# An antibody Fv against a halobacterial Fido domain

The target is a Fido domain-containing protein from Halobacteria, possibly a single domain of it. The site is a mostly helical surface with an adjoining loop, and it mixes charged and hydrophobic side chains. All structures and binding outcomes here are computed predictions, not measurements.

Target sequence: MADDMLPTPEEILATHEELEDAYNMQYTGTRVPAPKLDLRDILQECEQYERPYFRAACLLRQLITMHLFEDGNKRTAWVTTREYLSRLDEVPAERGPTSERVLKRIRRYDVGEIAEWLEKGEIDKDRLQP

Starting Fv: VH: QVQLVQSGAEVKKPGSSVKVSCKASGYTFRTNFMHWVRQAPGQGLEWIGYIRPSSGDTEYNQKFKDKATITADESTNTAYMELSSLRSEDTAVYYCAREGLALAYWGQGTLVTVSS VL: DIQMTQSPSTLSASVGDRVTITCSASSSVWFAHWYQQKPGKAPKLLIYTTFRLQSGVPARFSGSGSGTEFTLTISSLQPDDFATYYCHQYESYPYTFGQGTKVEVK

The predicted pose of the binder on its target:
């Protein structure tokens, strides 16, 4: 069920290219020679989780931390993750600008902690400090 | 297919209240945010607030905090907005809208007319 | 509050014209969303997340922008496109719409 809704490497790349164009990004393109292969590896890792919010959390974390693009990694990851959840008729629980703070500090949280944040809006806010 | 069907038009006297309903179908009602938006005659759109039915989590535009009360009933997949102490400037079309990747689905609107 | 200010308030155009509507946010947002509304009808989502076309929306519509400046473009205006257009942010409370831009027959 959830496997049918995960994006493909091509969809993620297309999303990023559209963001580059729409936002007139100063730095464009990828930082890696074979971005489709890296994206395939990310998707294979995230497919190992059975629950959709864990898959979403894995996508979000991996797309941000792997830093495949010159610019727009967080926005690409966020758009990709929100669109994945939307295919499953779900939305992230967090409402408002706190999302940007979490995304900037995403390495401080594991996949399970990010999944709880996406599903219920619960996260250890002590780790949002600089 | 997502559908939002609102209750019919209301004509009310100043000082009374009205409760507008929005019955949802075609999606997971309990975990998705339902918004209310008003449009006064000849005017633009104003966000009133939202509810997440499963948790009762609500947020209101401060302008409407003492005017509107938003609730939801999961057993009937219905959201409600009650407007209290009605005045003539509350005359407007009131829409419910389901949040997704923006407000993708809208009810047909409920005209509330407040006149003596 | 983040104010969304649209320009122009009213636009007269002919079929085939390229139409551009701008939306200026009083402080930075990640995304803007665009709606079309015809008299007596509910708003219809056109563009979400600044650049994504909603299902069923013709390719002549496009969106772009970032930070405080966003645009909706209709590449070649069609008769069905005479309507009022609203931009929208829902990142900061209260969520706000622009005041609207009415596109009329010239």
């Amino acid at each position: 069920m959830a496997d049918d809704m995960l994006p493909t490497p091509e969809e993620i790349l297309a999303t990023h290219e559209e963001l580059e164009d729409a936002y007139n990004m100063q730095y464009t393109g990828t930082r890696v020679p074979a971005p489709k292969l890296d994206l395939r590896d990310i998707l294979q890792e995230c497919e190992q989780y059975e629950r959709p919010y864990f898959r979403a959390a894995c996508l979000l974390r991996q797309l941000i931390t792997m830093h495949l693009f010159e610019d727009g990694n967080k926005r690409t990851a966020w758009v990709t993750t929100r669109e994945y959840l939307s295919r499953l008729d779900e939305v992230p629980a967090e409402r408002g600008p706190t999302s940007e703070r979490v995304l900037k500090r995403i390495r401080r949280y594991d996949v399970g902690e990010i999944a709880e944040w996406l599903e219920k809006g619960e996260i250890d806010k002590d780790r949002l400090q600089p | 297919q997502v559908q939002l069907v609102q209750s019919g038009a209301e004509v009310k006297k100043p000082g009374s209240s009205v409760k507008v309903s929005c019955k949802a179908s075609g999606y997971t009602f309990r975990t998705n945010f339902m918004h209310w938006v008003r449009q006064a005659p000849g005017q633009g759109l104003e966000w009133i607030g939202y509810i997440r039915p499963s948790s009762g989590d609500t947020e209101y535009n401060q302008k409407f905090k003492d005017k509107a009360t938003i609730t939801a009933d999961e057993s009937t997949n219905t959201a409600y907005m009650e407007l209290s102490s009605l005045r003539s400037e509350d005359t407007a079309v009131y829409y419910c809208a389901r949040e997704g990747l923006a407000l993708a689905y809208w009810g047909q609107g409920t005209l509330v007319t407040v006149s003596s | 509050d983040i104010q969304m200010t649209q320009s122009p308030s009213t636009l007269s155009a002919s079929v085939g014209d390229r139409v551009t509507i701008t939306c200026s946010a009083s402080s930075s947002v990640w995304f803007a969303h665009w709606y079309q509304q015809k008299p007596g009808k509910a708003p219809k989502l056109l563009i979400y997340t600044t650049f994504r076309l909603q299902s069923g929306v013709p390719a002549r519509f496009s969106g772009s922008g970032s930070g405080t400046e966003f645009t909706l473009t209709i590449s070649s205006l069609q008769p069905d496109d005479f309507a009022t257009y609203y931009c929208h942010q829902y990142e900061s409370y209260p969520y706000t719409f622009g005041q609207g831009t009415k596109v009329e027959v010239k």

Numbering is sequential along each chain. Binder residues are marked VH or VL, and unmarked residues are the target's. Each variant is made from, and compared with, the working design, meaning the best so far.

## CDR-H2 and the CDR3 loops

VH R52H replaces a CDR-H2 arginine that only grazes V91, A93 and E119. Relative to the working design, it is predicted to strongly disfavor complex formation. No reliable bound arrangement emerges, and the arginine's faint contacts do not explain so large a loss.

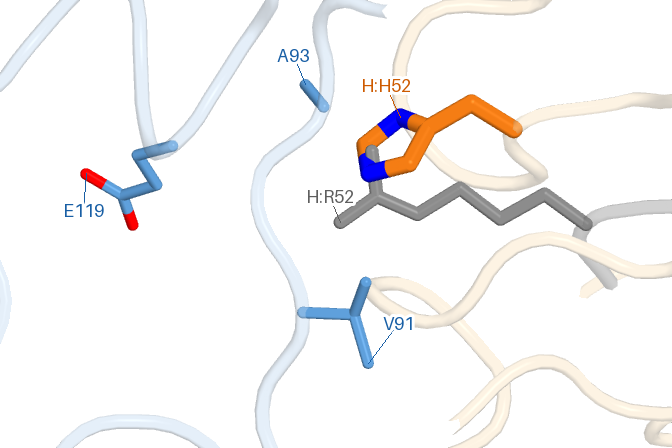
VH R52H near V91, A93 and E119, with the old side chain gray, the new one orange and target residues blue. Dashes in these pictures mark polar contacts in a single prediction; the text counts only contacts that most of the models share.

VH L101F changes a CDR-H3 leucine that lies against the helical residues R82, E83 and S86. After this mutation, the binder is expected to lose affinity. Phenylalanine keeps R82 and E83 but misses S86, while VL T49 leaves V79 and VL S64 leaves A22. The bulkier ring may shift how the Fv sits.

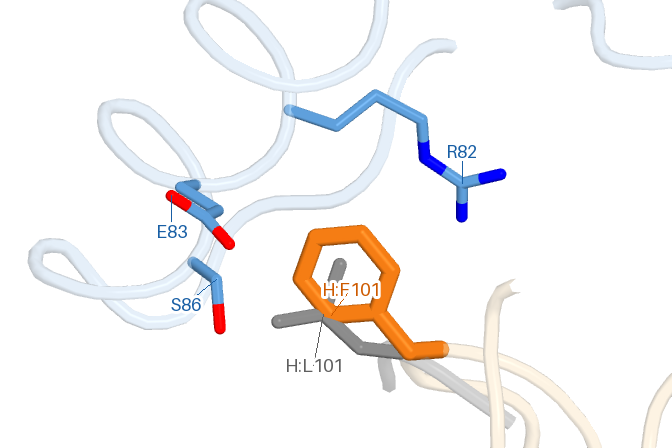
VH L101F with R82, E83 and S86.

Next is VL Y90D, at a CDR-L3 tyrosine that brushes R82 and R95. The result is a predicted tighter binder, and it becomes the working design. The aspartate makes no lasting target contact. VH E99 gains contact with V91 but loses its salt bridge to R82, and VL S66 leaves Y23. Negative charge near two target arginines may help at a distance.

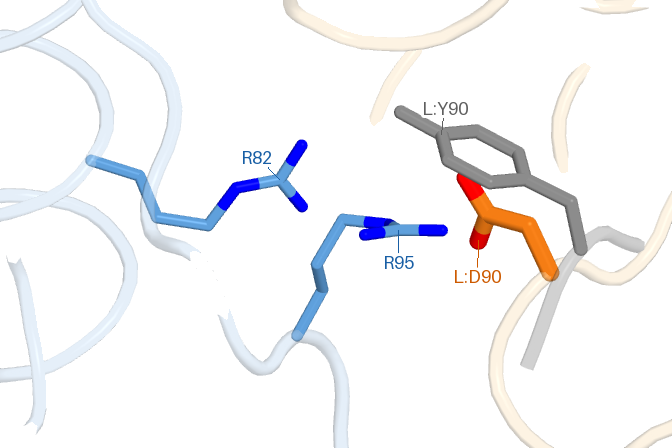
VL Y90D with R82 and R95.

## The light-chain side

VL F51L modifies a CDR-L2 phenylalanine nestled against E18, L19, A22 and Y23. Predicted affinity falls sharply. The complex cannot be modelled with confidence, which suggests that leucine is no substitute for a broad ring on this helical patch.

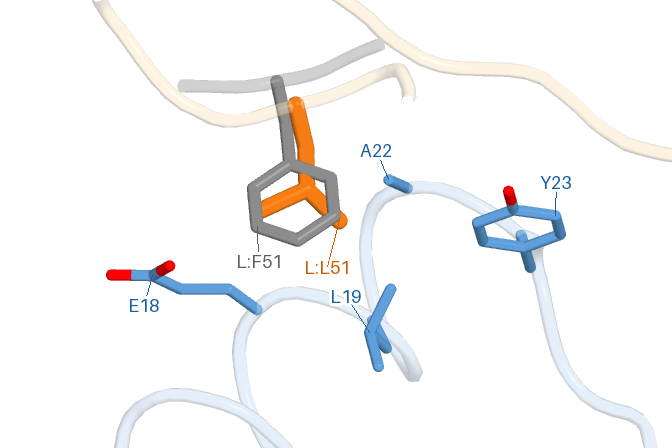
VL F51L with E18, L19, A22 and Y23.

VL R52N replaces the neighboring arginine, which hydrogen-bonds to T15 and forms salt bridges with E18 and E83. This variant's computed affinity decreases greatly. Its placement on the target is uncertain, probably because short, neutral asparagine cannot link the two glutamates.

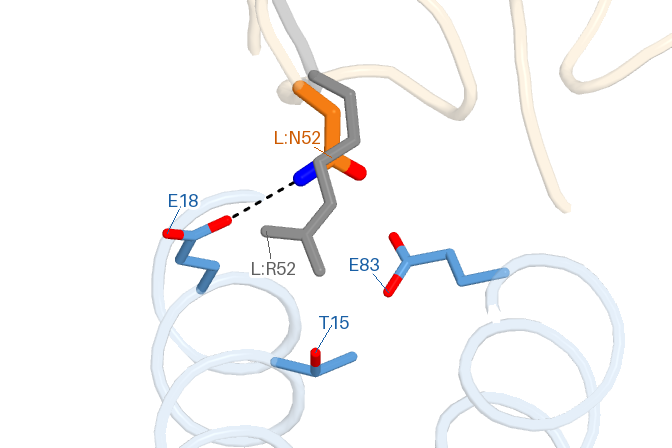
VL R52N with T15, E18 and E83.

VL E91D shortens a CDR-L3 glutamate that rests on P97. The binder bearing it is predicted to perform about like the working design, and glutamate stays. Aspartate just skims G96 and P97, and VH E99 loses contact with V91. Close packing on P97 appears to matter little.

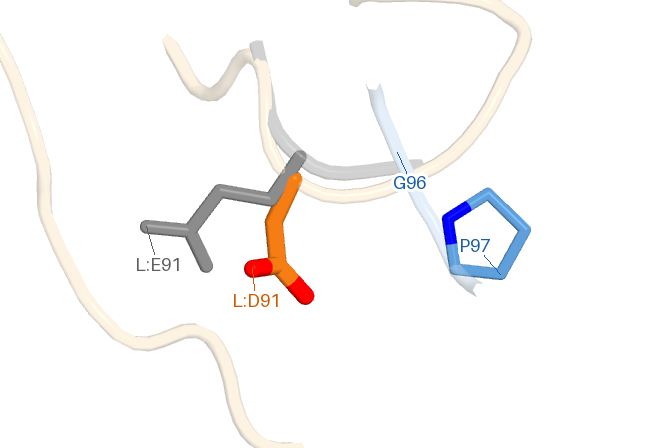
VL E91D with G96 and P97.

## The heavy chain at the target loop

VH T28N/N32S changes two CDR-H1 residues. VH T28 hydrogen-bonds to D89 through both backbone and side chain, and VH N32 bonds to the D89 backbone. In the prediction, the pair seems to favor complex formation, and both mutations are carried forward. VH N28 keeps only the backbone bond, and VH S32 hardly reaches D89. Losing hydrogen bonds does not explain a gain, and this variant alone cannot divide the credit.

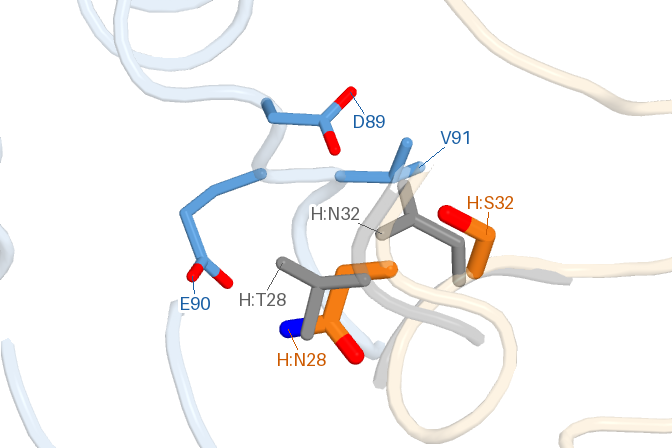
VH T28N/N32S with D89, E90 and V91.

VH S32K puts lysine in place of that serine at the fringe of D89. After the change, the binder shows a large predicted loss in affinity. Lysine lies against D89, forms a salt bridge with it and bonds to its backbone. However, the backbone bonds from VH N28 to D89 and VH G100 to R82 disappear, as does the VH L101 contact with E83. Fitting the long side chain probably costs more than the charge pair returns.

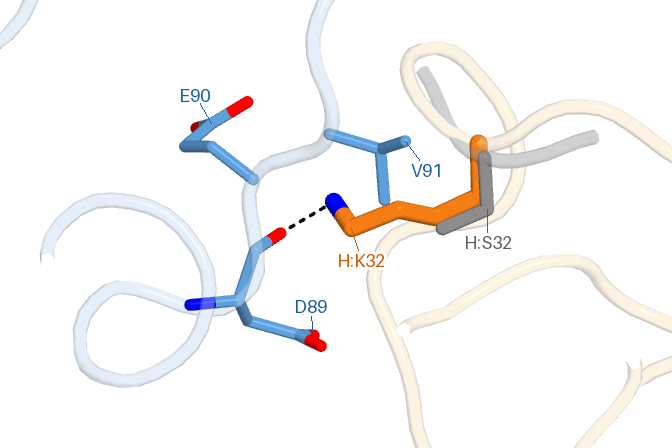
VH S32K with D89, E90 and V91.

VH F33L is evaluated at a phenylalanine that leans on V91 and R95. The resulting binder is modelled as looser. Leucine only grazes R95, VH E99 stops packing against V91 and R95, and VH R52 loses a bond to the E119 backbone. New contacts from VH T31 to E90 and VL E91 to G96 apparently do not compensate. The ring may help seat its neighbors.

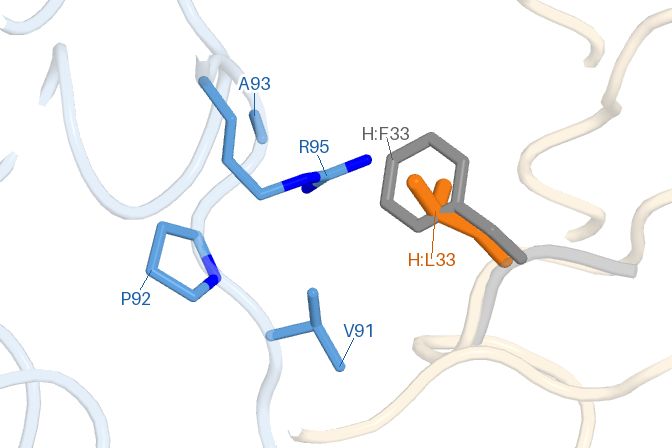
VH F33L with V91, P92, A93 and R95.

VH R52E reverses the charge of the CDR-H2 arginine, which in the working design hydrogen-bonds to the E119 backbone. Predicted affinity drops steeply, and no dependable complex is found. Repulsion from E119 may contribute, but histidine also fares badly here, so arginine's reach and positive charge are the likelier common factor.

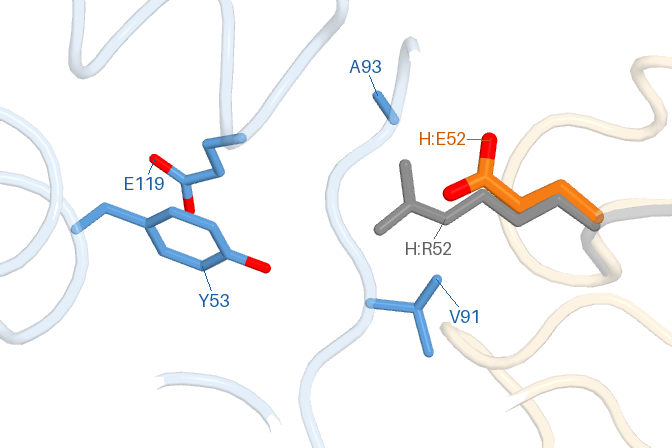
VH R52E, laid onto the earlier design's pose, with Y53, V91, A93 and E119.

VH N28Y replaces the asparagine whose backbone bonds to D89. The variant's expected affinity decreases. Tyrosine retains only a glancing contact with D89, so the large ring may draw this stretch of backbone out of bonding position.

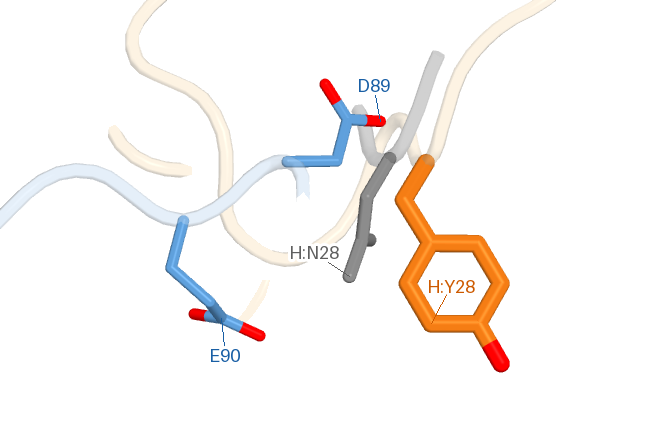
VH N28Y with D89 and E90.

VH S32N restores the starting residue where serine lightly touches D89. The binder bearing it is predicted to underperform the working design, even though the bond to the D89 backbone returns. This isolates a benefit of serine alongside VH N28. Both asparagine and lysine add bonds yet do worse, suggesting that small size matters more here.

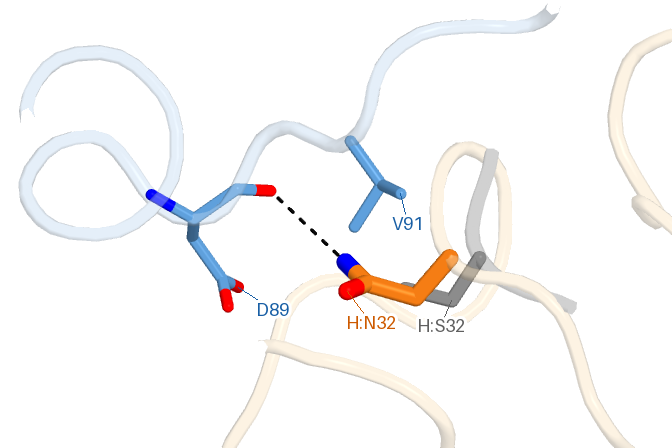
VH S32N with D89 and V91.

## CDR-L2 and the CDR3 loops

VL R52E puts an acid in place of the arginine that engages T15, E18 and E83. Relative to the working design, it is computed to disfavor complex formation severely. No trustworthy binding geometry results. Like asparagine, glutamate cannot supply the salt bridges, and it probably also repels both target acids.

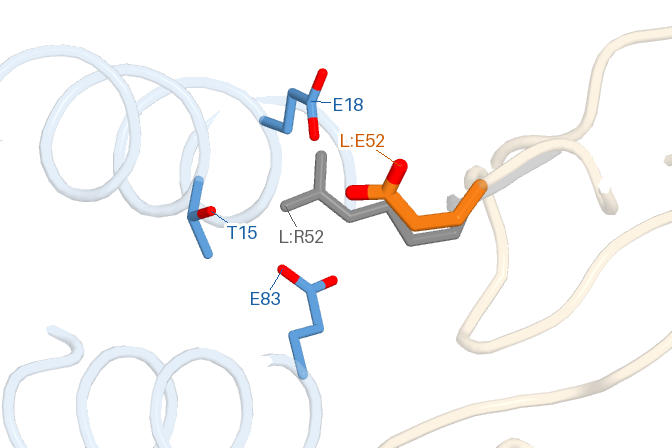
VL R52E with T15, E18 and E83.

VH E99A/VL Y93L alters both CDR3 loops. The glutamate lies against V91 and R95 and forms a salt bridge with R95, while the tyrosine has no consistent target partner. After these mutations, the binder is expected to lose much affinity. Alanine scarcely reaches V91, and leucine settles on P97. VL F31 trades W78 for Y23, VL T50 stops packing against Y23, and VH N28 loses its bond to D89. The missing salt bridge is a plausible cause, but neither mutation is tested alone.

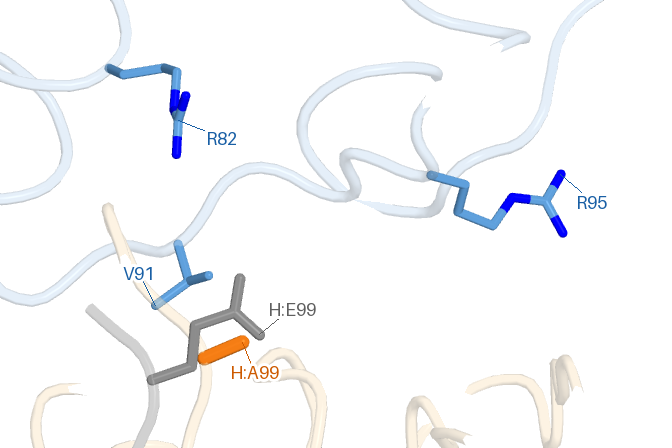
VH E99A with R82, V91 and R95.

VL Y93D changes only that unengaged tyrosine. The resulting binder is predicted to be about as tight as the working design, which keeps tyrosine. Aspartate likewise finds no stable partner, and VH F33 loses contact with R95. The ring at VL 93 seems dispensable, although that does not show leucine to be harmless.

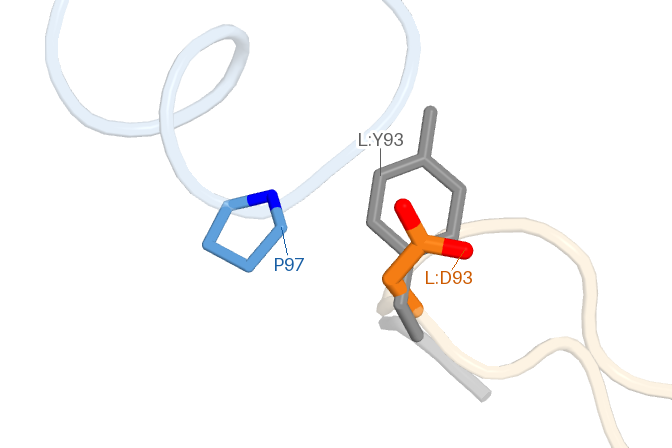
VL Y93D with P97.

VH G100L adds a side chain to a CDR-H3 glycine whose backbone hydrogen-bonds to R82. Predicted affinity rises, and the mutation is kept. Leucine gives up that bond and rests against S86 and D89, probably filling space where the target helix meets the loop.

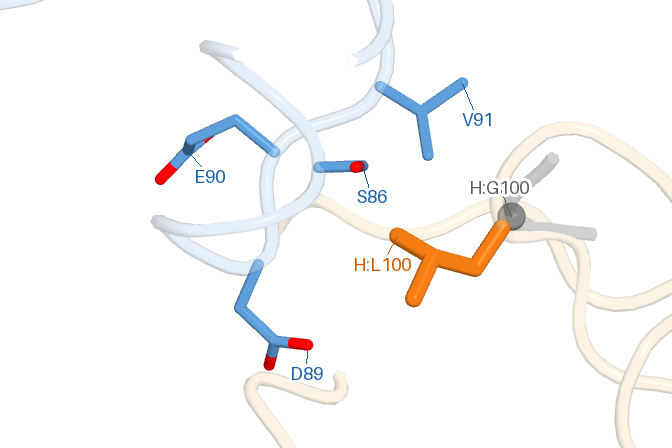
VH G100L with S86, D89, E90 and V91.

## The whole interface

The best design overall carries VH T28N/N32S/G100L and VL Y90D. It is predicted to bind far better than the starting Fv, with a confidently modelled interface.

Final Fv: VH: QVQLVQSGAEVKKPGSSVKVSCKASGYNFRTSFMHWVRQAPGQGLEWIGYIRPSSGDTEYNQKFKDKATITADESTNTAYMELSSLRSEDTAVYYCARELLALAYWGQGTLVTVSS VL: DIQMTQSPSTLSASVGDRVTITCSASSSVWFAHWYQQKPGKAPKLLIYTTFRLQSGVPARFSGSGSGTEFTLTISSLQPDDFATYYCHQDESYPYTFGQGTKVEVK

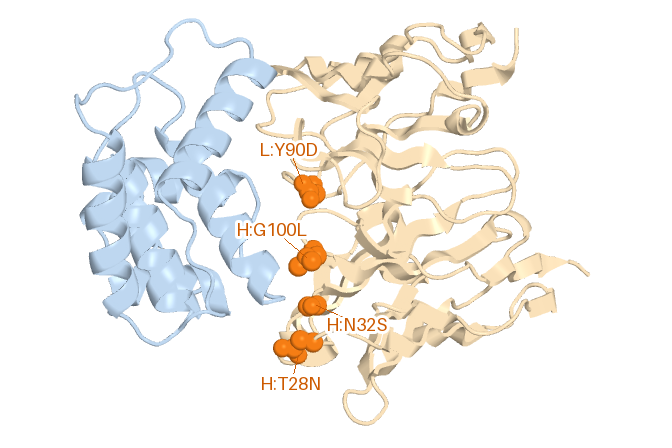
The final complex, with the target pale blue, the binder pale orange and side chains that differ from the start as orange spheres.

On the light chain, the predictions favor an aromatic ring at VL 51, against E18, L19, A22 and Y23, and arginine at VL 52, spanning E18 and E83. VL W30 and VL F31 cover the patch around W78, though neither is varied. Aspartate is preferred to tyrosine at VL 90 and is tolerated at VL 91 and VL 93.

On the heavy chain, they favor phenylalanine at VH 33 over V91, A93 and R95, arginine at VH 52 reaching the V91 and E119 backbones, and leucines at VH 100 and VH 101 along the stretch from R82 to D89. A small serine suits VH 32. Salt bridges from VH R98 to D89 and from VH E99 to R82 and R95 look worth preserving, although their individual contributions are untested.

The predictions argue against replacing either arginine at position 52, swapping VH F33 or VL F51 for leucine, putting aromatic bulk at VH 28 or VH 101, and enlarging VH 32 for the sake of an extra bond to D89.